Editing a minibinder against a DUF1883 domain-containing protein

The target is a DUF1883 domain-containing protein from a Calditrichota bacterium.

Target sequence: MKYLHYHFNLKSNNVVQVDLKSPAYIRLLNEEHYRAYREGKQYRFFGGLAESSPANIKPPHKGEWHLCIDLSGRDGELGATVHIIQEVASTRKQSKSKKRK

Starting binder: NKLLKKFDFEFDPNMSAEELYEKFMEAIDKLEDFWEEISKEKGYTYDEQVELFYPKNFELRERLLKAIRNNDEKEMEKTKKEFDELIKKVQQ

The two are predicted to dock like this:
Amino acid sequence: MKYLHYHFNLKSNNVVQVDLKSPAYIRLLNEEHYRAYREGKQYRFFGGLAESSPANIKPPHKGEWHLCIDLSGRDGELGATVHIIQEVASTRKQSKSKKRK
Amino acid sequence: NKLLKKFDFEFDPNMSAEELYEKFMEAIDKLEDFWEEISKEKGYTYDEQVELFYPKNFELRERLLKAIRNNDEKEMEKTKKEFDELIKKVQQ
């Protein structure tokens, strides 16, 4: 089975952003389950079918992750651009004067 | 460290969202490092780690982040206490 593969060390505040050419399965796997995935054995992953782009996925915890992108027998073109972005406090409306009350 | 007794998130009403987020991420890093050590020490499989910790930890992280963004001190305290309960539970 054809697949795209990326290997990341992800921090707790990282988000994996994927731009897809066609709908595809996006899978985050630990080392053990990535080996199972490659070998065609039973495996566990986080993620699923992404029907639109961009697709954002957060790892359940920090550490080493394998991102695998495959069509799982679906029609389409296997192609992706992957960015690691950071979650931020990002609340413009949180700014307020620090008055004592 | 050996033992984490509480979620190490200290805050006050005068902190900015950015300061609160930094404290939150420091606390999360400590908790996740502690969990990794505990899991190795107890010999937990990854499936057990998922059952015992990761979904609840992720839920609480998202709740606390929302509370920080809303400057909701009451929810910050409540979520901190629920983190404390998780820390205690996973050591039993």
């Amino acid at each position: 089975m054809k697949y795209l593969h990326y290997h990341f060390n992800l921090k707790s505040n990282n988000v994996v952003q994927v731009d897809l050419k066609s709908p595809a399965y996006i899978r985050l796997l630990n080392e053990e389950h990535y080996r199972a995935y490659r070998e065609g054995k039973q495996y566990r992953f986080f993620g699923g079918l992404a029907e639109s782009s961009p697709a954002n996925i957060k790892p359940p915890h920090k550490g080493e992750w394998h991102l695998c992108i495959d069509l799982s027998g679906r029609d389409g073109e296997l192609g992706a651009t992957v960015h690691i972005i950071q979650e931020v406090a990002s609340t413009r409306k949180q700014s307020k004067s620090k008055k004592r009350k | 460290n050996k033992l984490l007794k509480k979620f190490d998130f200290e805050f006050d009403p005068n902190m900015s969202a950015e300061e609160l987020y930094e404290k939150f991420m420091e606390a999360i890093d400590k908790l996740e490092d502690f969990w990794e050590e505990i899991s190795k020490e107890k010999g937990y499989t990854y499936d057990e780690q998922v059952e015992l910790f990761y979904p609840k930890n992720f839920e609480l992280r998202e709740r606390l982040l929302k509370a920080i963004r809303n400057n909701d001190e009451k929810e910050m305290e409540k979520t901190k206490k629920e983190f404390d309960e998780l820390i205690k539970k996973v050591q039993q």

All structures and binding outcomes here are computational predictions, and none has been measured.

1. Q: The starting binder is our first reference. Its A17, in helix 1, only grazes the target's A89. If we introduce A17K, should we expect the binder to improve?

A: No, expect no meaningful change. The lysine makes the same glancing contact, while the binder's Y21 loses its hydrogen bond to the side chain of target E87. Position 17 seems to lie at the rim of the interface, where the added charge finds no partner. The edit is not kept.

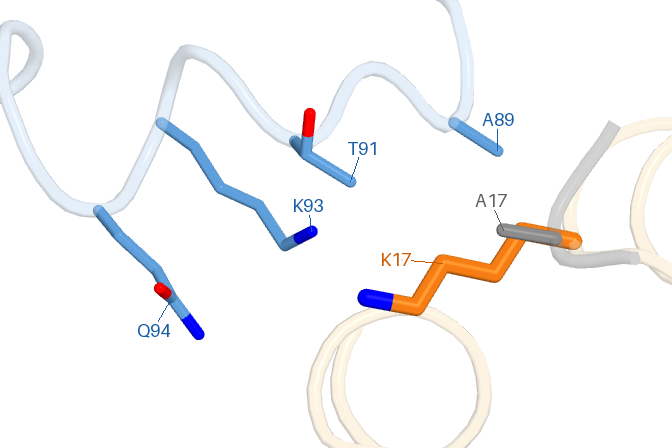
A17K near target A89, T91, K93 and Q94, with the old side chain in gray, the new one in orange and target residues in blue. Here and below, any dashes link polar atoms that lie close in one sampled model; the text goes by what most predictions agree on, which may be fewer bonds.

2. Q: The binder's R61, in helix 3, donates a hydrogen bond to the backbone of target S12. Would the R61M variant be expected to bind the target more weakly than the reference, or more strongly?

A: Much more weakly, most likely. The variant cannot be placed reliably on the target, so its contacts are unknown. Methionine keeps much of arginine's length, but its side chain cannot donate a hydrogen bond, which suggests that the polar tip is what matters here. R61 stays.

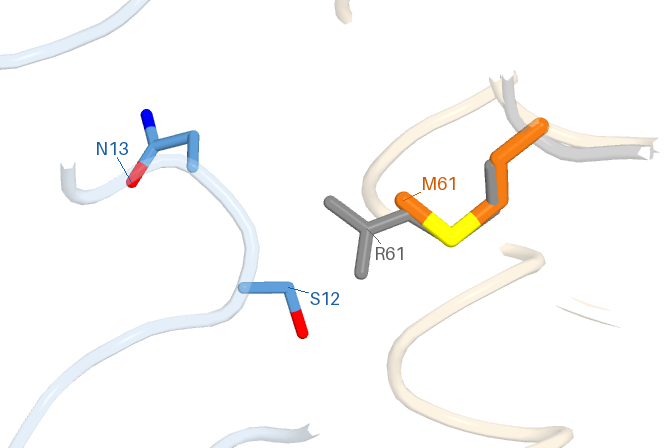
R61M, laid onto the earlier design's pose, beside target S12 and N13.

3. Q: The binder's E62, in helix 3, forms a salt bridge with target K58 but also lies near the negative charge of target E87. Would the E62S variant be preferred over the reference for engaging the target?

A: No, the reference is predicted to bind far better, and it stays. No trustworthy arrangement of the complex emerges with serine. A short, neutral side chain removes the repulsion and the attraction together, and the salt bridge is probably worth much more than the nearby like charge costs.

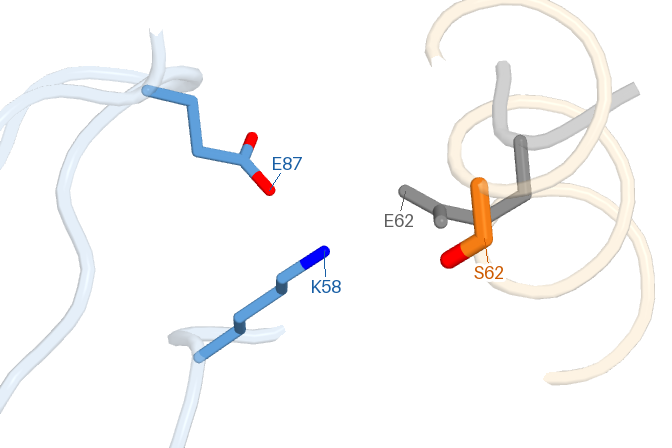
E62S with target K58 and E87.

4. Q: In helix 2, the binder's Y46 rests against target R44 and F46 and hydrogen-bonds to target H61. Is the binder predicted to bind the target better with Y46H?

A: No, the prediction is worse, and the binder's position becomes uncertain. Histidine is also aromatic and can form hydrogen bonds, but it is smaller and has less reach. It may be unable to cover the same surface while also reaching target H61. The tyrosine is retained.

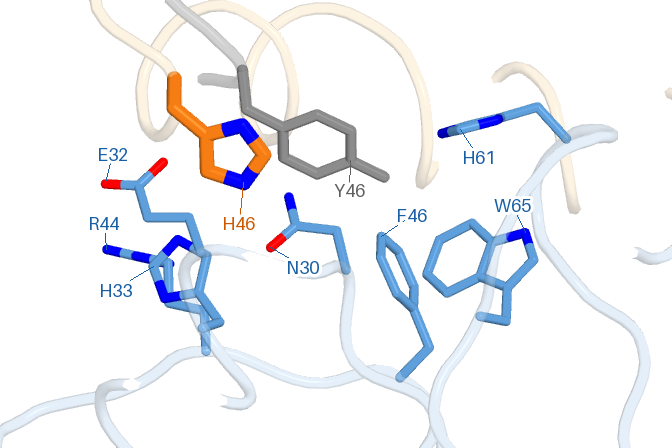
Y46H among target N30, E32, H33, R44, F46, H61 and W65.

5. Q: The binder's D47, in helix 2, lies against target R44 and forms a salt bridge with it. How would D47N change the modelled interaction with the target?

A: It likely wouldn't change it. Asparagine makes a hydrogen bond to target R44 in place of the salt bridge, and the binder's F58 gains contact with target P60. A polar group of similar shape appears able to stand in for the charge in this setting. With no clear gain, the reference is unchanged.

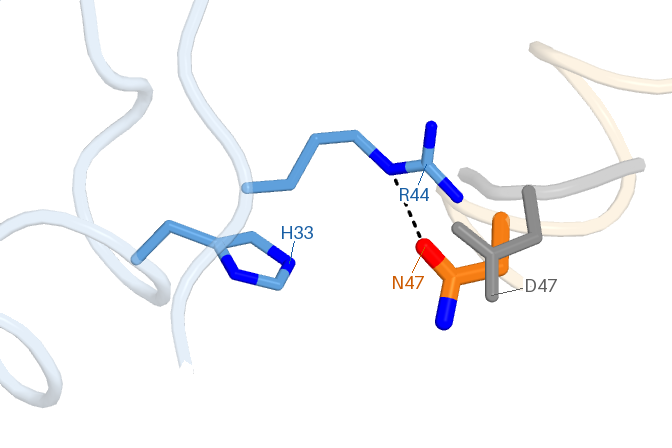
D47N beside target H33 and R44.

6. Q: The binder's F58, in helix 3, leans on target K58. What effect does F58Y have on the binder's computed affinity for the target?

A: No discernible effect is predicted. Tyrosine leans on the same lysine. Elsewhere, the binder's Y46 picks up contact with target H33, and its Y54 gains a hydrogen bond to target H61, yet these bring no overall advantage. The ring that both residues share probably does the work at position 58. The edit is set aside.

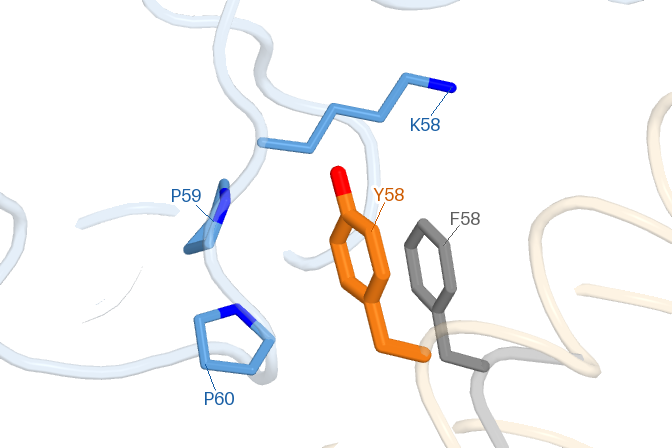
F58Y with target K58, P59 and P60.

7. Q: The binder's L65, further along helix 3, sits against target E87. If we introduce L65T, should we expect the binder to improve?

A: No, expect a decline. The modelled complex is too uncertain to read contacts from. Threonine is shorter than leucine and may not reach the glutamate. It also branches close to the backbone, which generally suits a helix less well. Either effect could contribute, and L65 remains.

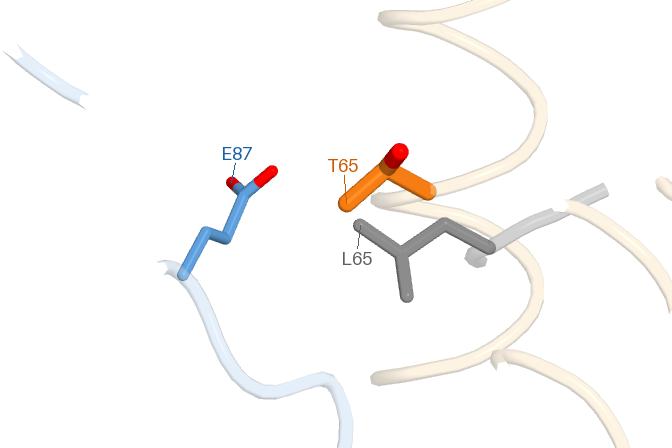
L65T next to target E87.

8. Q: The binder's R69, in helix 3, hydrogen-bonds to the backbone of target V88 and A89 and touches target T91. Would the R69G variant be predicted to bind more weakly than the reference, or more strongly?

A: Far more weakly, most likely, and no dependable binding geometry is found. Glycine has no side chain to offer the target's loop, and its flexibility tends to destabilize helices. The edit may therefore both remove an anchor and loosen the helix that carries it. It is discarded.

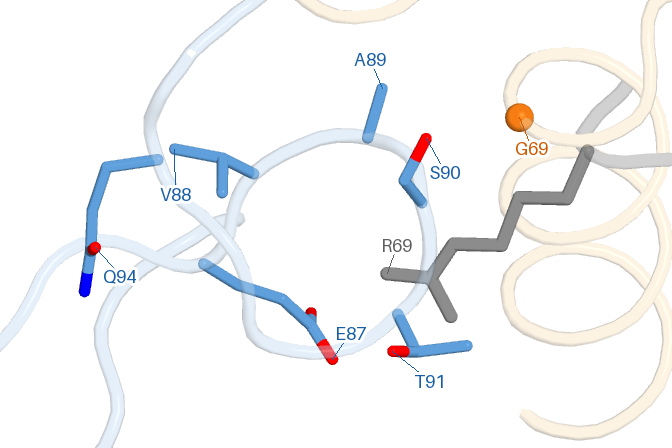
R69G alongside target E87, V88, A89, S90, T91 and Q94.

9. Q: The reference still has L65 resting against target E87. Would the L65K variant be preferred for engaging the target?

A: No, neither is predicted to bind better. Lysine forms a salt bridge with target E87 but comes near the positive charge of target K58. The binder's F58 gains contact with target P60 and its R61 bonds to the backbone of target P59, while its R69 loses the bond to the backbone of target V88. Gains and losses plausibly cancel. Taken with threonine, this suggests that reach or helix compatibility matters more here than hydrophobicity. Leucine stays.

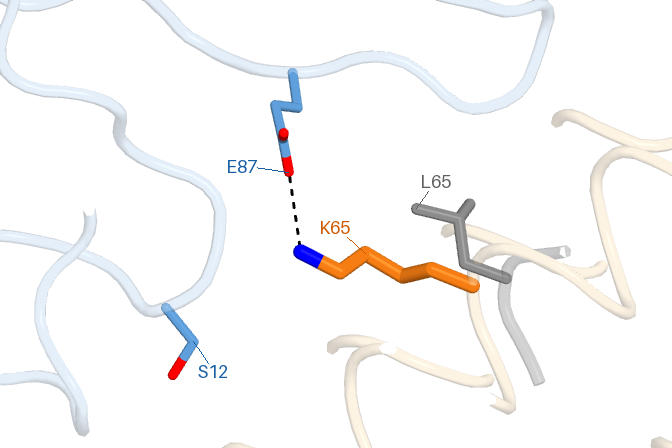
L65K with target S12 and E87.

10. Q: The binder's Y46 lies against target R44 and F46, with a hydrogen bond to target H61. Is the binder predicted to bind the target better with Y46D?

A: No, binding is expected to be worse, and the variant has no well-defined placement. An aspartate could in principle pair with the target's arginine, but it gives up the ring and much of the reach. Since histidine also falls short, this site probably favors tyrosine's broad surface and distant hydroxyl. Y46 is kept.

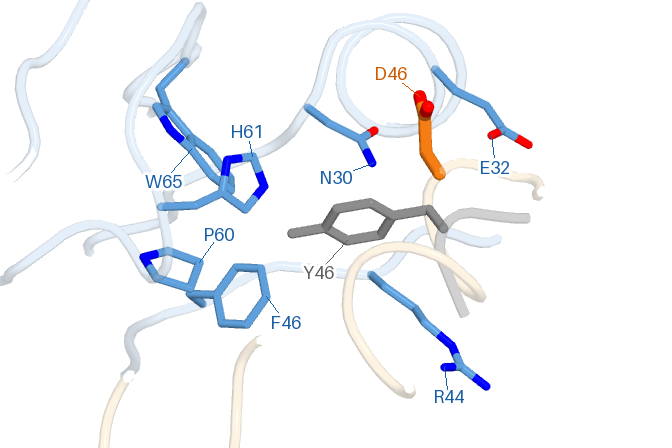
Y46D among target N30, E32, R44, F46, P60, H61 and W65.

11. Q: The binder's V50, in helix 2, makes a nonpolar contact with target F46. How would V50L change the modelled interaction with the target?

A: It is predicted to strengthen it. Leucine now lies against target R44. The binder's E32 also gains contact with target K62, its F58 meets target P60, and its R61 hydrogen-bonds to the backbone of target P59. Leucine reaches further than valine and is more at home in a helix, so it may meet the arginine's hydrocarbon stem and help seat the binder. This design becomes the reference.

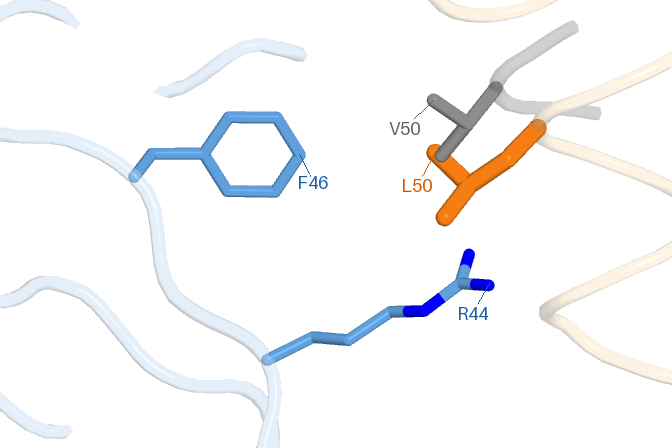
V50L beside target R44 and F46.

12. Q: In the new reference, Y21 in helix 1 touches target E87, V88 and A89 and hydrogen-bonds to the backbone of that E87. The binder's E51, in helix 2, has no consistent partner. What effect do Y21V and E51D together have on computed affinity?

A: Predicted affinity increases. V21 keeps only the contact with target A89, while D51 forms a salt bridge with target R44. The binder's Y46 reaches target N30, and its D47 gains a hydrogen bond to target H33 while approaching the like charge of target E32. The new salt bridge is a plausible contributor, but neither edit is tested alone, so the credit cannot be divided. Both are carried into the reference.

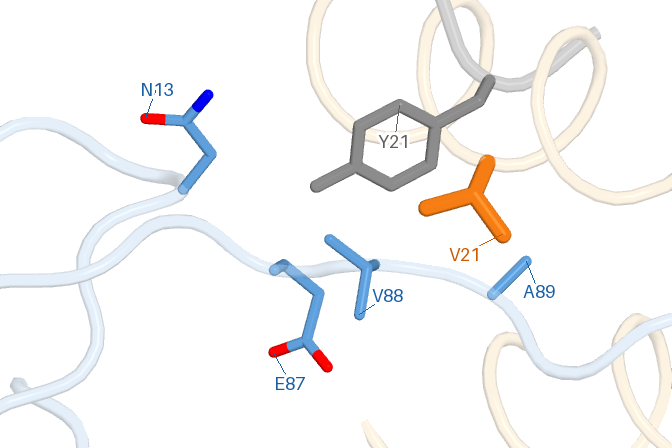
Y21V with target N13, E87, V88 and A89.

13. Q: With V50L, Y21V and E51D in place, the binder's A17 still just brushes target A89. If we introduce A17K now, should we expect the binder to improve?

A: No, expect a decline. The lysine makes no lasting contact with the target, and losing so faint a touch does not readily explain the result. The same edit is neutral in the starting binder, so its effect appears to depend on the surrounding sequence. A17 stays.

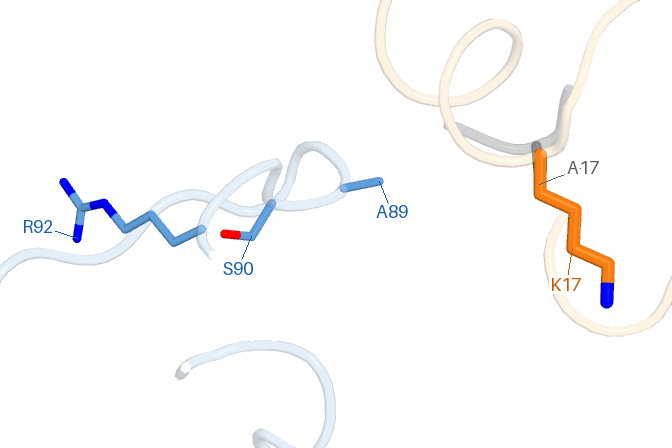
A17K near target A89, S90 and R92.

14. Q: In helix 3, the binder's N57 skims target P60, and its E62 lies against target K58 in a salt bridge, close to target E87. Would a variant with N57L and E62D be expected to bind more weakly than the reference, or more strongly?

A: Much more weakly, most likely. How it would sit on the target is unresolved. Aspartate keeps the charge but is a carbon shorter, so it may reach the lysine poorly, which would fit the result for E62S. Replacing the polar N57 with leucine could also be responsible. Neither edit is kept.

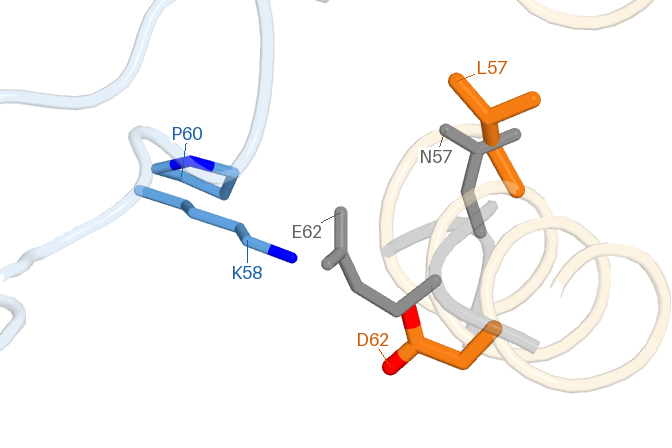
E62D and N57L with target K58 and P60.

15. Q: The binder's P55, early in helix 3, makes no regular contact with the target. Would the P55L variant be preferred over the reference for engaging the target?

A: Yes, it is predicted to bind better. Leucine settles against target F46, whose aromatic ring suits a nonpolar neighbor. Covering more of that ring is a likely reason, although removing proline may also let the backbone adjust. P55L is carried forward into the new reference.

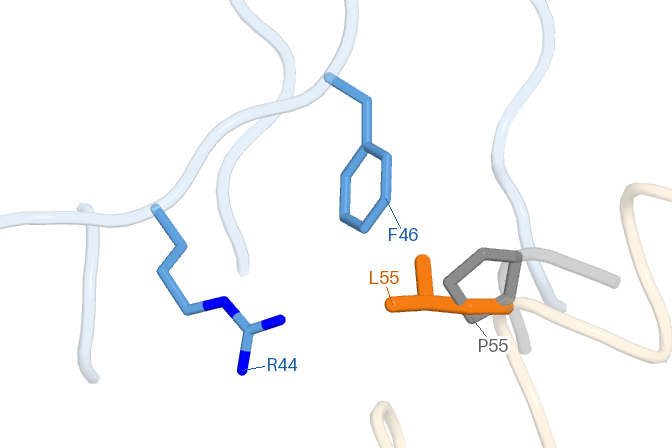
P55L beside target R44 and F46.

16. Q: The binder's F58 now rests on target K58 and P60. Its R69, though near the positive target K58, forms a salt bridge with target E87, hydrogen-bonds to the backbone of target V88 and A89, and lies against that A89. Is the binder predicted to bind better with F58L and R69Q?

A: No, it is computed to be far worse. L58 touches only target P60, and Q69 has no stable partner. The binder's D47 also loses its bond to target H33 and its closeness to target E32. Losing the arginine's network would fit the result for R69G, but the missing aromatic ring may matter too. Both edits are dropped.

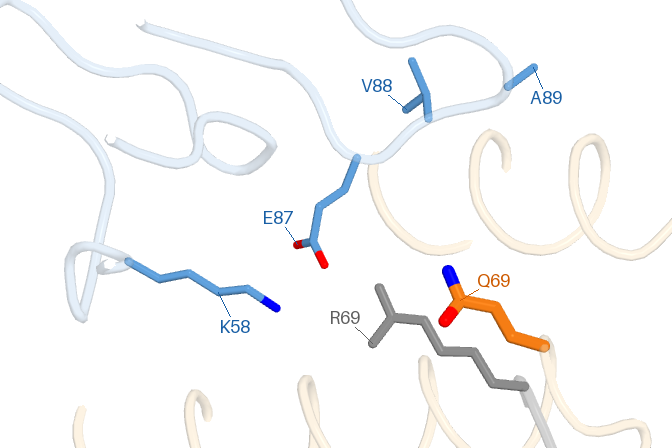
R69Q with target K58, E87, V88 and A89.

17. Q: In the reference, D47 forms a salt bridge with target R44 and a hydrogen bond with target H33, near the negative target E32. How would D47M change the modelled interaction with the target?

A: It is expected to weaken it greatly. Methionine makes only marginal contact with target R44, and the binder's L65 comes away from target E87. Since asparagine is tolerated in the starting binder, the likely problem is the loss of polar bonding, beyond the charge alone. D47 remains.

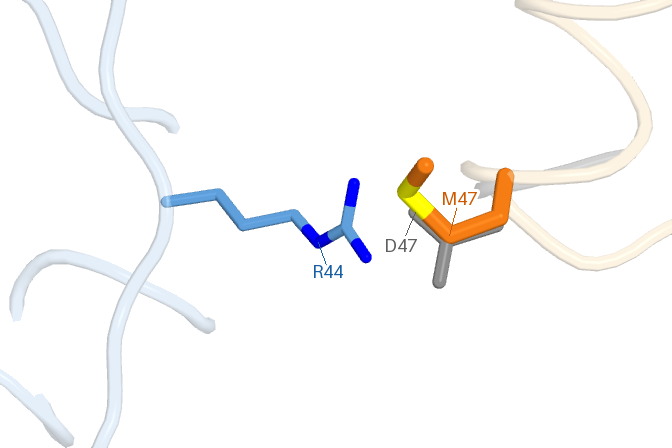
D47M beside target R44, with the old binder laid onto the new pose.

18. Q: The binder's D33, in helix 1, forms a salt bridge with target K62. What effect does D33W have on the binder's computed affinity for the target?

A: Predicted affinity falls sharply. Tryptophan finds no lasting contact, and the binder shifts on the target. Its D29 loses its own salt bridge to target K62, its L65 leaves target E87, and its R69 is no longer close to target K58. A bulky, neutral ring probably disrupts an acidic patch that helps hold the binder in position. The edit is not kept.

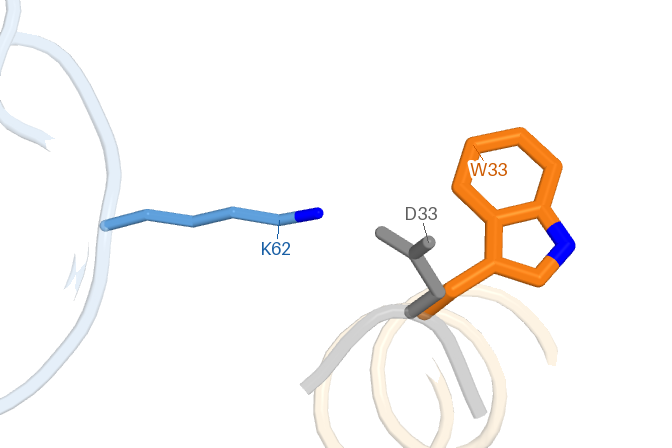
D33W next to target K62.

The best design overall is design 15, which carries Y21V, V50L, E51D and P55L. It is predicted to bind far better than the starting binder, and its interface is modelled with confidence.

Final binder: NKLLKKFDFEFDPNMSAEELVEKFMEAIDKLEDFWEEISKEKGYTYDEQLDLFYLKNFELRERLLKAIRNNDEKEMEKTKKEFDELIKKVQQ

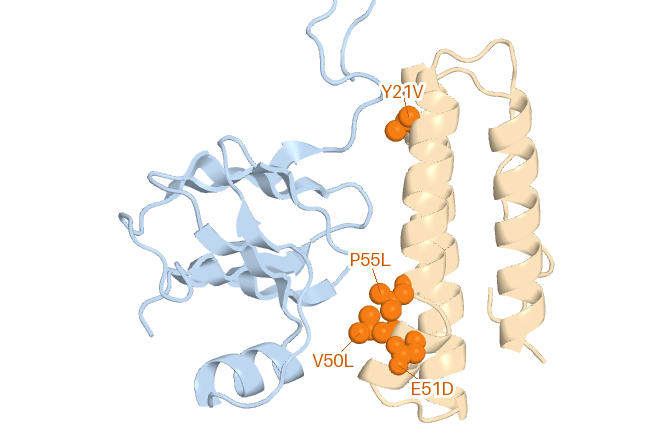
The whole final complex, with the target in pale blue, the binder in pale orange and the side chains that differ from the start as orange spheres.

What does this target want from a binder? The predictions favor acidic side chains facing its exposed positive charges: the binder's D29 and D33 at target K62, its E62 at target K58, and its D47 and D51 at target R44. Binder position 47 appears to need a polar group, though not necessarily a charged one. The predictions also favor arginines at binder positions 61 and 69, where long side chains donate hydrogen bonds to the backbone of the target's loops.

Around target R44, F46 and H61, the favored binder residues are tyrosine at 46 and leucines at 50 and 55. Binder position 58 accepts either phenylalanine or tyrosine, and position 65 accepts leucine or lysine but fares worse with threonine. Valine serves at binder position 21, at least alongside D51.

The changes to avoid, by these predictions, are trading the binder's polar anchors for nonpolar or very small side chains, shrinking its Y46, and placing lysine at its position 17, which is neutral at best.